User: Which surface of the bacterial ribonuclease VapC does this 87-residue minibinder cover?

Target: MDTSLLVRYLTGDPPHLAERAAQVLDGEETLGLTEVALVETAYVLESVYGVPRKEVVDALLALLQKENLKAVGGDKDLWMRALLLCRPSKRVSFGDALIWAAALASGVRRVYTLDARFPREEIQVGP

Starting binder: SKIEKLFKKVKKLGKKNPKFSRALEDLESFVKRNGKKLKDKTNYARFKLLVARALKAIKEEEKDEKVKKELKKVFKELVREILKKYQ

The two are predicted to dock like this:
Amino acid sequence: MDTSLLVRYLTGDPPHLAERAAQVLDGEETLGLTEVALVETAYVLESVYGVPRKEVVDALLALLQKENLKAVGGDKDLWMRALLLCRPSKRVSFGDALIWAAALASGVRRVYTLDARFPREEIQVGP
Amino acid sequence: SKIEKLFKKVKKLGKKNPKFSRALEDLESFVKRNGKKLKDKTNYARFKLLVARALKAIKEEEKDEKVKKELKKVFKELVREILKKYQ
Repeated sequence: MDTSLLVRYLTGDPPHLAERAAQVLDGEETLGLTEVALVETAYVLESVYGVPRKEVVDALLALLQKENLKAVGGDKDLWMRALLLCRPSKRVSFGDALIWAAALASGVRRVYTLDARFPREEIQVGP
Repeated sequence: SKIEKLFKKVKKLGKKNPKFSRALEDLESFVKRNGKKLKDKTNYARFKLLVARALKAIKEEEKDEKVKKELKKVFKELVREILKKYQ
């Protein structure tokens, strides 16, 4: 499942593609969702469609609660926690939040980054 | 219906604004197809994104402050009526 399908579905733009996306996403078939598709979708909603950060997060959280969508190469619970880090403001980027989630999912407890805004919850951040 | 009348009024007020007109068309199509399913969390999220897109377009495209204020007012009334009918 790719970014285009998610963007058509969530934005309704254009309507005929959104309806086709809904036939898949609201169906019964189990669908895989990757971290890359999630972060690309967040970027498109915020930067291309100008959706406020809070609404982007809430839309993606609602999407992640769909039972037929399964995380591929990650953990839905950690992705949802990462999205919540992004909700209050633009301080934490979607990319950094998902790197944070990947570190936690893999058992890594230290992340080296030059970005002072990188989230520090439950991990050590350096240099 | 009241919703149909509000759609017509908003279309007229915003007709010179192409991004708004596109967002409004997408919203109207969504409500026609999915209005009865607005209690579903994902459909509500989709609805909110369409509303946010339309409001952004008003802010960016409409330069006449009186028209902008009226367009926002009528559009927000439309949103309230949709939610009243379907939630």

Reply: It covers a patch running from target Y9, L10 and T11 through a loop carrying D13 and P15 to E19, along with a second stretch from around Y49 to Q65. The surface mixes nonpolar side chains with acidic ones. Binder helix 2 lies along the loop and target E19, while helix 3 spans the rest. All structures and outcomes here are computed predictions, with no experiment to confirm them.

User: What does T to S at position 42 of the binder do?

Reply: It is predicted to be harmless, with no gain, so the parent sequence stays. Binder T42, in helix 3, rests against target Y9. Serine lacks the methyl group and only grazes target Y9, A62 and K66, which suggests that this packing matters little in the starting design.

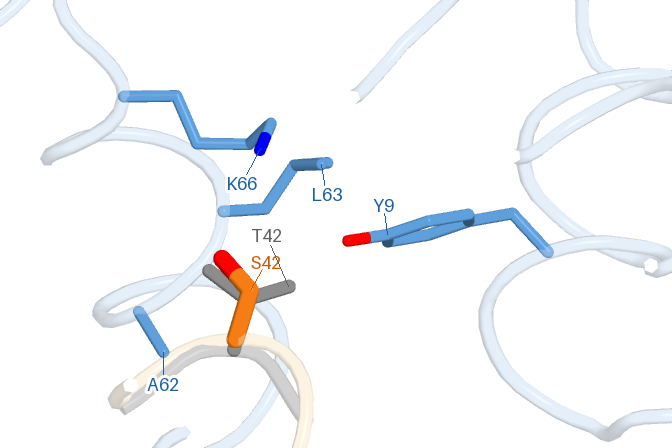
T to S at position 42, with the old side chain in gray, the new one in orange, and target Y9, A62, L63 and K66 in blue. Each close-up shows one of several predicted models, with close polar atoms joined by dashes; the description keeps to bonds found in a majority of the models.

User: What about T to W at position 42, L to Y at position 50 and R to D at position 53 together?

Reply: This step scores far below the parent sequence and is dropped. Binder T42 and L50 normally touch target Y9 and T11, and binder R53 forms a salt bridge with target D13. The variant cannot be placed reliably, so its contacts are unknown. Larger rings may crowd the interface and aspartate may repel target D13, but no single mutation can be blamed.

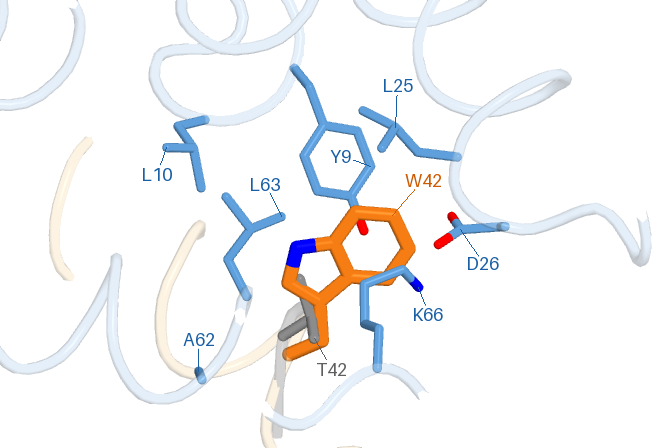
T to W at position 42, overlaid on the earlier design's pose near target Y9, L10, A62 and K66.

User: And D to L at position 26?

Reply: Predicted binding is stronger, and L26 joins the parent sequence. Binder D26, in helix 2, lies against target G12, D13 and P15, putting two negative charges close together. Leucine keeps the packing on target D13 and P15, so it probably helps by removing repulsion and giving the proline ring a nonpolar partner. Elsewhere, binder T42 gains a hydrogen bond to target Y9, while binder R33 loses its salt bridge to target E19.

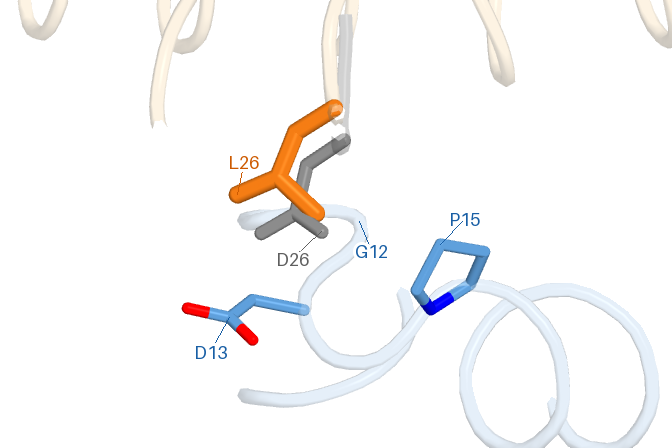
D to L at position 26, beside target G12, D13 and P15.

User: How do S to Y at position 29, K to M at position 48 and A to G at position 52 fare?

Reply: Together they are predicted to be helpful, and all three enter the parent sequence. Like the serine, binder Y29 touches target P15, but it also reaches target E19 with a hydrogen bond, and binder R33 regains its salt bridge there. In helix 3, M48 gives up the lysine's salt bridges to target E55 and D58, and G52, like the alanine, hardly meets the target. The tyrosine is a plausible source of the gain, though this step does not isolate it.

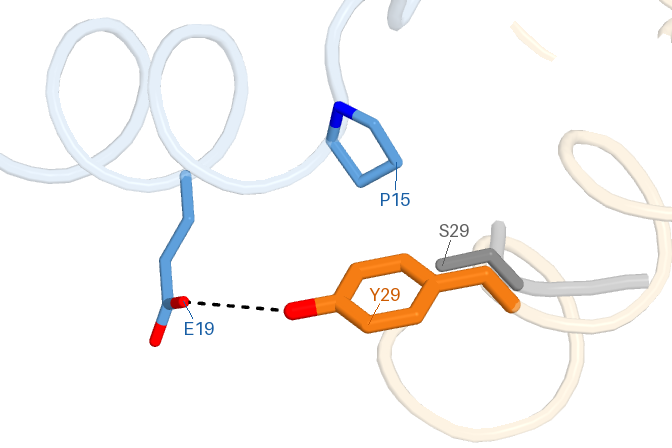
S to Y at position 29, with target P15 and E19.

User: Suppose we combine Y to F at position 29, R to Y at position 46 and L to K at position 49.

Reply: Predicted binding is far weaker, so the set is discarded. No dependable pose emerges. In the parent sequence, binder R46 hydrogen-bonds to the backbone of target Y9 and lies against Y9 and L10, while binder L49 meets target L10 and V51. Tyrosine may not reproduce the arginine's bond, lysine brings charge to a nonpolar spot, and phenylalanine lacks the hydroxyl that reaches target E19. Any of these could contribute.

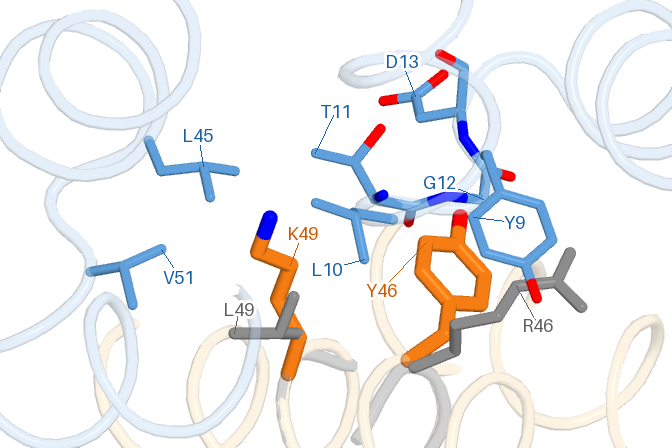
R to Y at position 46 and L to K at position 49, superimposed on the earlier pose with target Y9, L10, L45 and V51.

User: What happens with R to H at position 22?

Reply: It scores level with the parent sequence and is not adopted. Binder R22, in helix 2, forms a salt bridge with target D13, which the shorter histidine scarcely reaches. That bridge seems dispensable, perhaps because binder R53 pairs with the same aspartate.

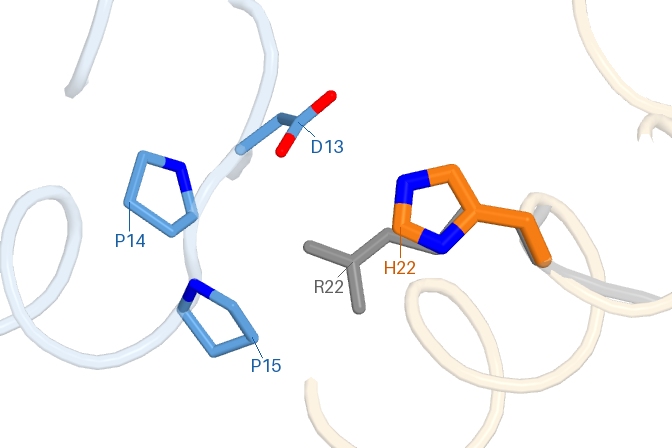
R to H at position 22, near target D13, P14 and P15.

User: And R to Y at position 53?

Reply: This mutation is predicted to be harmful, so R53 stays. The helix 3 arginine pairs with target D13, whereas tyrosine leans on target Y49 instead. Binder A45 also loses contact with target A59. The cost could come from the lost charge or from fitting a rigid ring here.

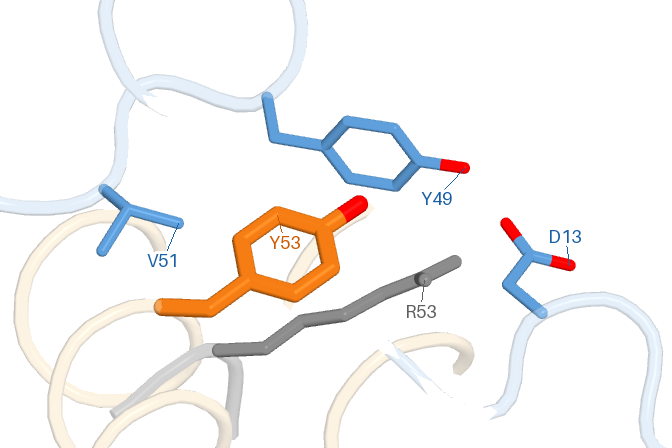
R to Y at position 53, among target D13, Y49 and V51.

User: What does L to A at position 26 do?

Reply: It scores far below the parent sequence, which keeps its leucine. Binder L26 covers target D13 and P15, while alanine only brushes G12 and P15. Both side chains are uncharged, so the leucine's value probably goes beyond removing repulsion to filling the space against the loop.

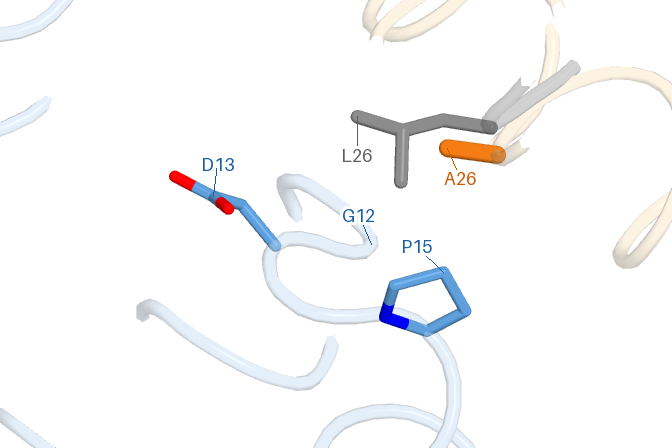
L to A at position 26, facing target G12, D13 and P15.

User: How about K to N at position 19?

Reply: Predicted binding is essentially unchanged, and the lysine stays. Neither side chain at this helix 2 position makes lasting contact with the target, which fits the lack of effect.

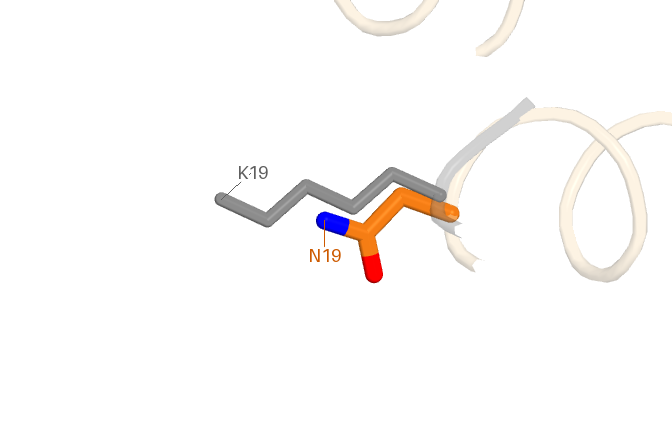
K to N at position 19, with no target residue near enough to draw.

User: What comes of L to H at position 50?

Reply: Predicted binding is weaker, and the mutation is dropped. Binder L50, in helix 3, only skims target T11, and histidine sits just as loosely by target L10, T11 and G12. Nearby, binder R53 loses its bridge to target D13 and meets target V51. A polar ring may suit this spot poorly and unsettle its neighbors.

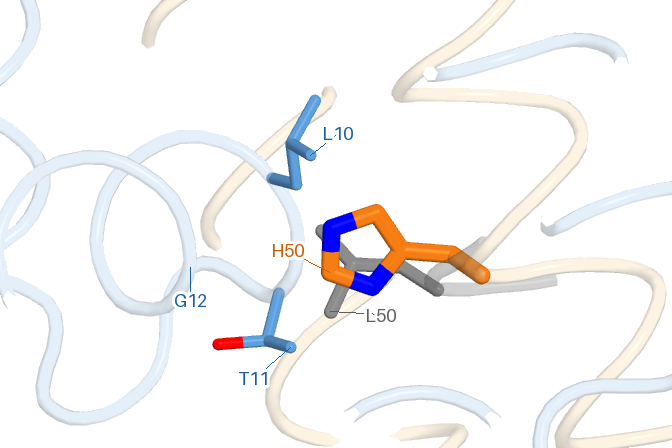
L to H at position 50, next to target L10, T11 and G12.

User: And L to I at position 50?

Reply: That is predicted to be harmless, though the parent sequence retains leucine. Isoleucine makes the same faint contact with target T11. Taken with the histidine result, this suggests that aliphatic character matters more here than exact branching.

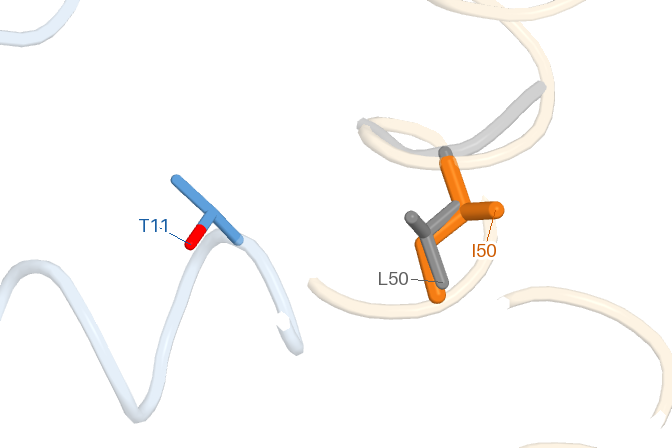
L to I at position 50, beside target T11.

User: What about K to S at position 56?

Reply: It scores about the same, so K56 remains. This helix 3 lysine rests on target G50. Serine hydrogen-bonds to that glycine's backbone and touches target P52, apparently an even trade.

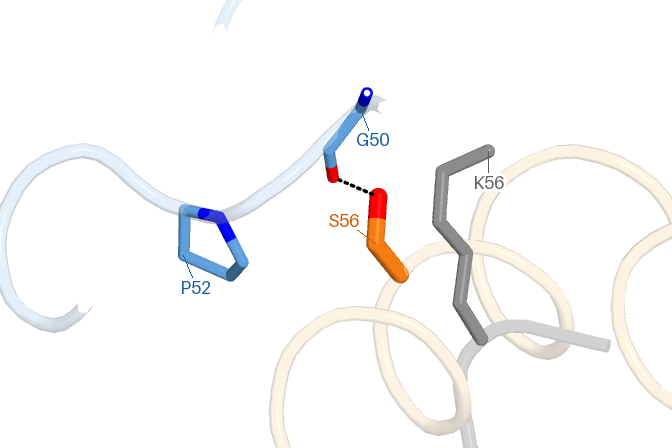
K to S at position 56, with target G50 and P52.

User: Take K to R at position 41, A to V at position 45 and R to K at position 46 together.

Reply: The combination is predicted to be very harmful and is rejected. In the parent sequence, binder K41 hydrogen-bonds to target Q65, binder A45 sits against target A59, and binder R46 holds the backbone of target Y9. The variant has no trustworthy placement despite keeping its charges, which points toward shape or bonding geometry. Valine may be too bulky, or lysine a poor substitute for arginine, but the effects cannot be separated.

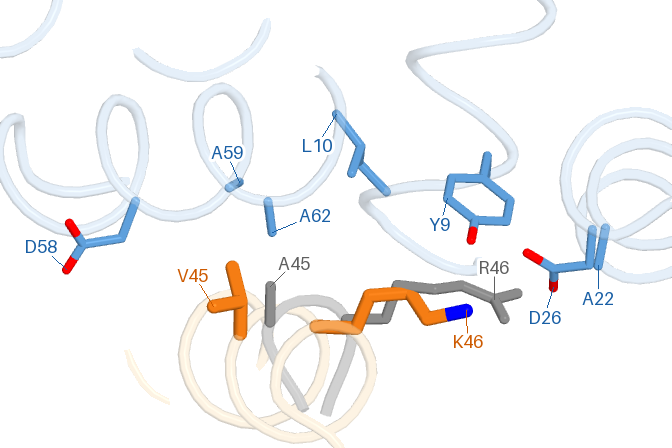
R to K at position 46 and A to V at position 45, near target Y9, L10, A59 and A62.

User: How does Y to I at position 29 compare?

Reply: Predicted binding holds steady, and tyrosine stays in the parent sequence. Isoleucine preserves the contact with target P15 but loses the hydrogen bond to target E19, while binder R33 gains one to the backbone of target P15. The tyrosine's hydrogen bond therefore looks optional.

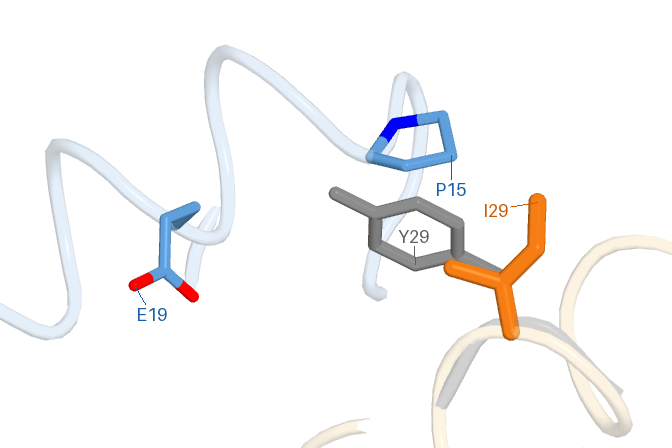
Y to I at position 29, alongside target P15 and E19.

User: What about L to N at position 26, Y to A at position 29 and K to P at position 41?

Reply: This step scores far below the parent sequence and is set aside. Binder N26 hydrogen-bonds to target D13, and both it and binder A29 still touch target P15, though with less nonpolar surface to offer. Binder P41 loses the bond to target Q65 and might disturb helix 3. Losing leucine is costly in the earlier alanine variant, so it is a likely contributor here too.

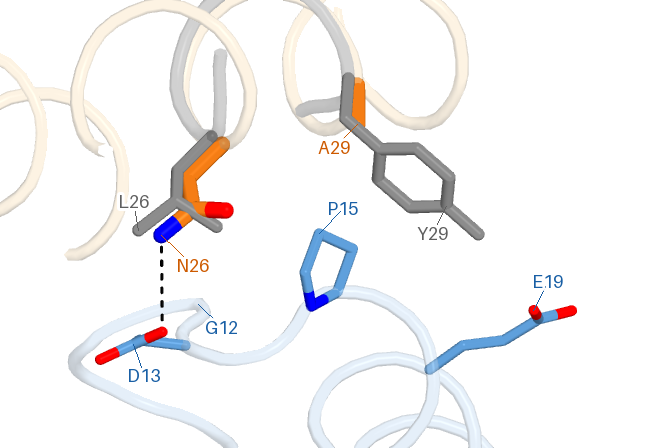
L to N at position 26 and Y to A at position 29, with target G12, D13, P15 and E19.

User: And R to M at position 53?

Reply: It is predicted to be harmless, but is not carried forward. Methionine exchanges the salt bridge with target D13 for packing against target Y49 and V51. Lost charge alone thus cannot explain the tyrosine result at this position, and neither can the lost contact between binder A45 and target A59, which recurs here. A long, flexible side chain may simply fit better than a ring.

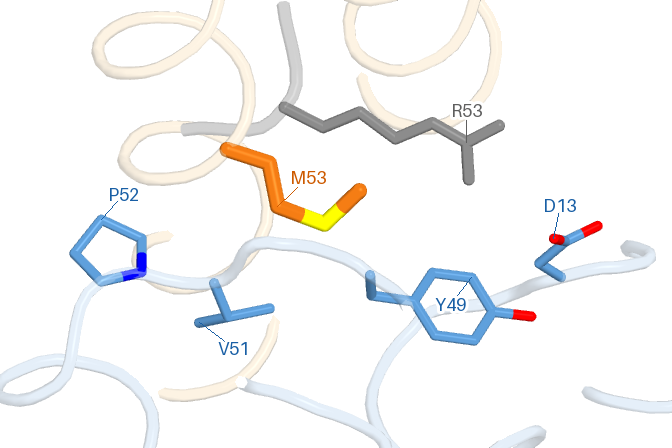
R to M at position 53, among target D13, Y49, V51 and P52.

User: What does Y to W at position 29 do?

Reply: It scores below the parent sequence, so Y29 stays. Tryptophan keeps the packing on target P15 and the hydrogen bond to E19, and adds packing against target G12 and E19. These contacts do not explain the decline.

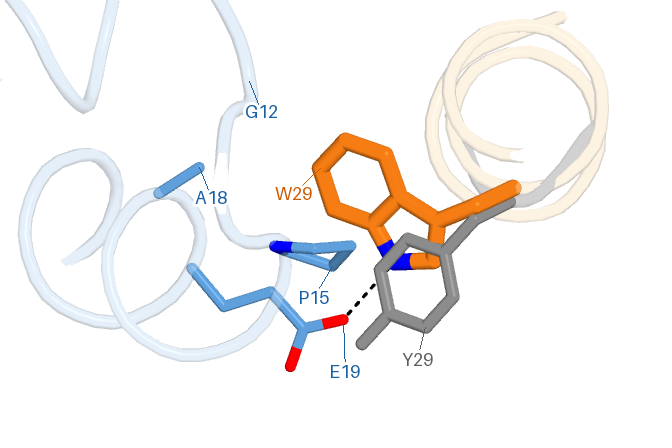
Y to W at position 29, near target G12, P15, A18 and E19.

User: How about T to N at position 42, E to K at position 60 and K to L at position 76?

Reply: Predicted binding is weaker, and none is kept. In the parent sequence, binder T42 touches target Y9 and hydrogen-bonds to the backbone of target A62. Asparagine leaves target Y9, lying against A62 and K66 and bonding to the backbone of L63. Binder positions 60, in helix 3, and 76, in helix 4, have no stable target contact before or after. That makes position 42 the natural suspect, although the others could affect the binder's fold.

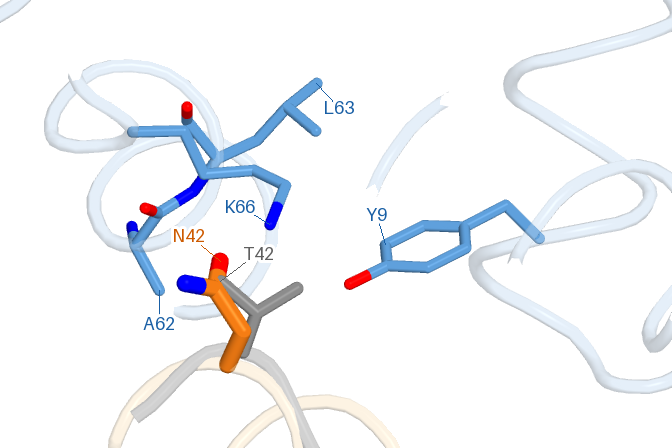
T to N at position 42, beside target Y9, A62, L63 and K66.

User: What happens with N to Y at position 43, R to W at position 46 and L to I at position 49?

Reply: They are predicted to be strongly harmful, leaving the parent sequence unchanged. Binder N43 only grazes target Y9 and D26, but binder R46 and L49 both press on target L10. The variant finds no convincing pose. Tryptophan may forfeit the arginine's backbone hydrogen bond, though the added tyrosine or the differently branched isoleucine could also spoil the fit.

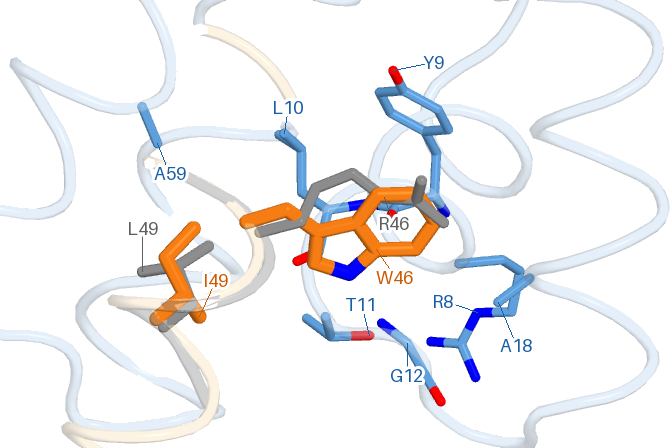
R to W at position 46 and L to I at position 49, placed on the earlier pose with target Y9, L10, T11 and A59.

User: Which design is best overall?

Reply: The best is this sequence: SKIEKLFKKVKKLGKKNPKFSRALELLEYFVKRNGKKLKDKTNYARFMLLVGRALKAIKEEEKDEKVKKELKKVFKELVREILKKYQ

It carries D to L at position 26, S to Y at position 29, K to M at position 48 and A to G at position 52. It scores far above the start, and its interface is predicted with confidence.

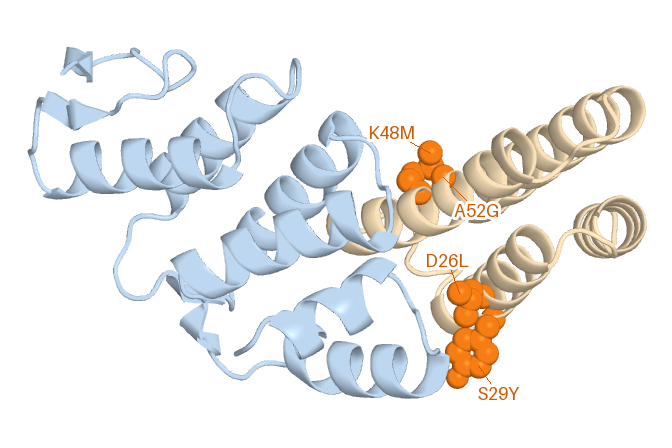
The final complex, with the target in pale blue, the binder in pale orange and side chains that differ from the start as orange spheres.

User: So what does this target want from a binder?

Reply: On binder helix 2, the predictions favor nonpolar cover for the target loop around D13 and P15. The clearest case is leucine at position 26, where aspartate and alanine both score lower. Position 29 accepts tyrosine or isoleucine against target P15, but does less well with tryptophan. Binder R33 pairs with target E19, though it is never varied.

On helix 3, they favor keeping R46 and L49 against target Y9, L10 and V51, supported by binder K41, T42 and a small A45. Every variant that replaces R46 loses a reliable pose, but each has other mutations, so its importance is an inference. Position 50 suits leucine or isoleucine over histidine, and position 53 suits flexible arginine or methionine over tyrosine. Binder positions 19, 22 and 56 tolerate the substitutions tried. Overall, the predictions favor preserving the close fit around target L10 and P15, and avoiding a small or acidic residue at binder position 26 or new rings along the contact face of helix 3.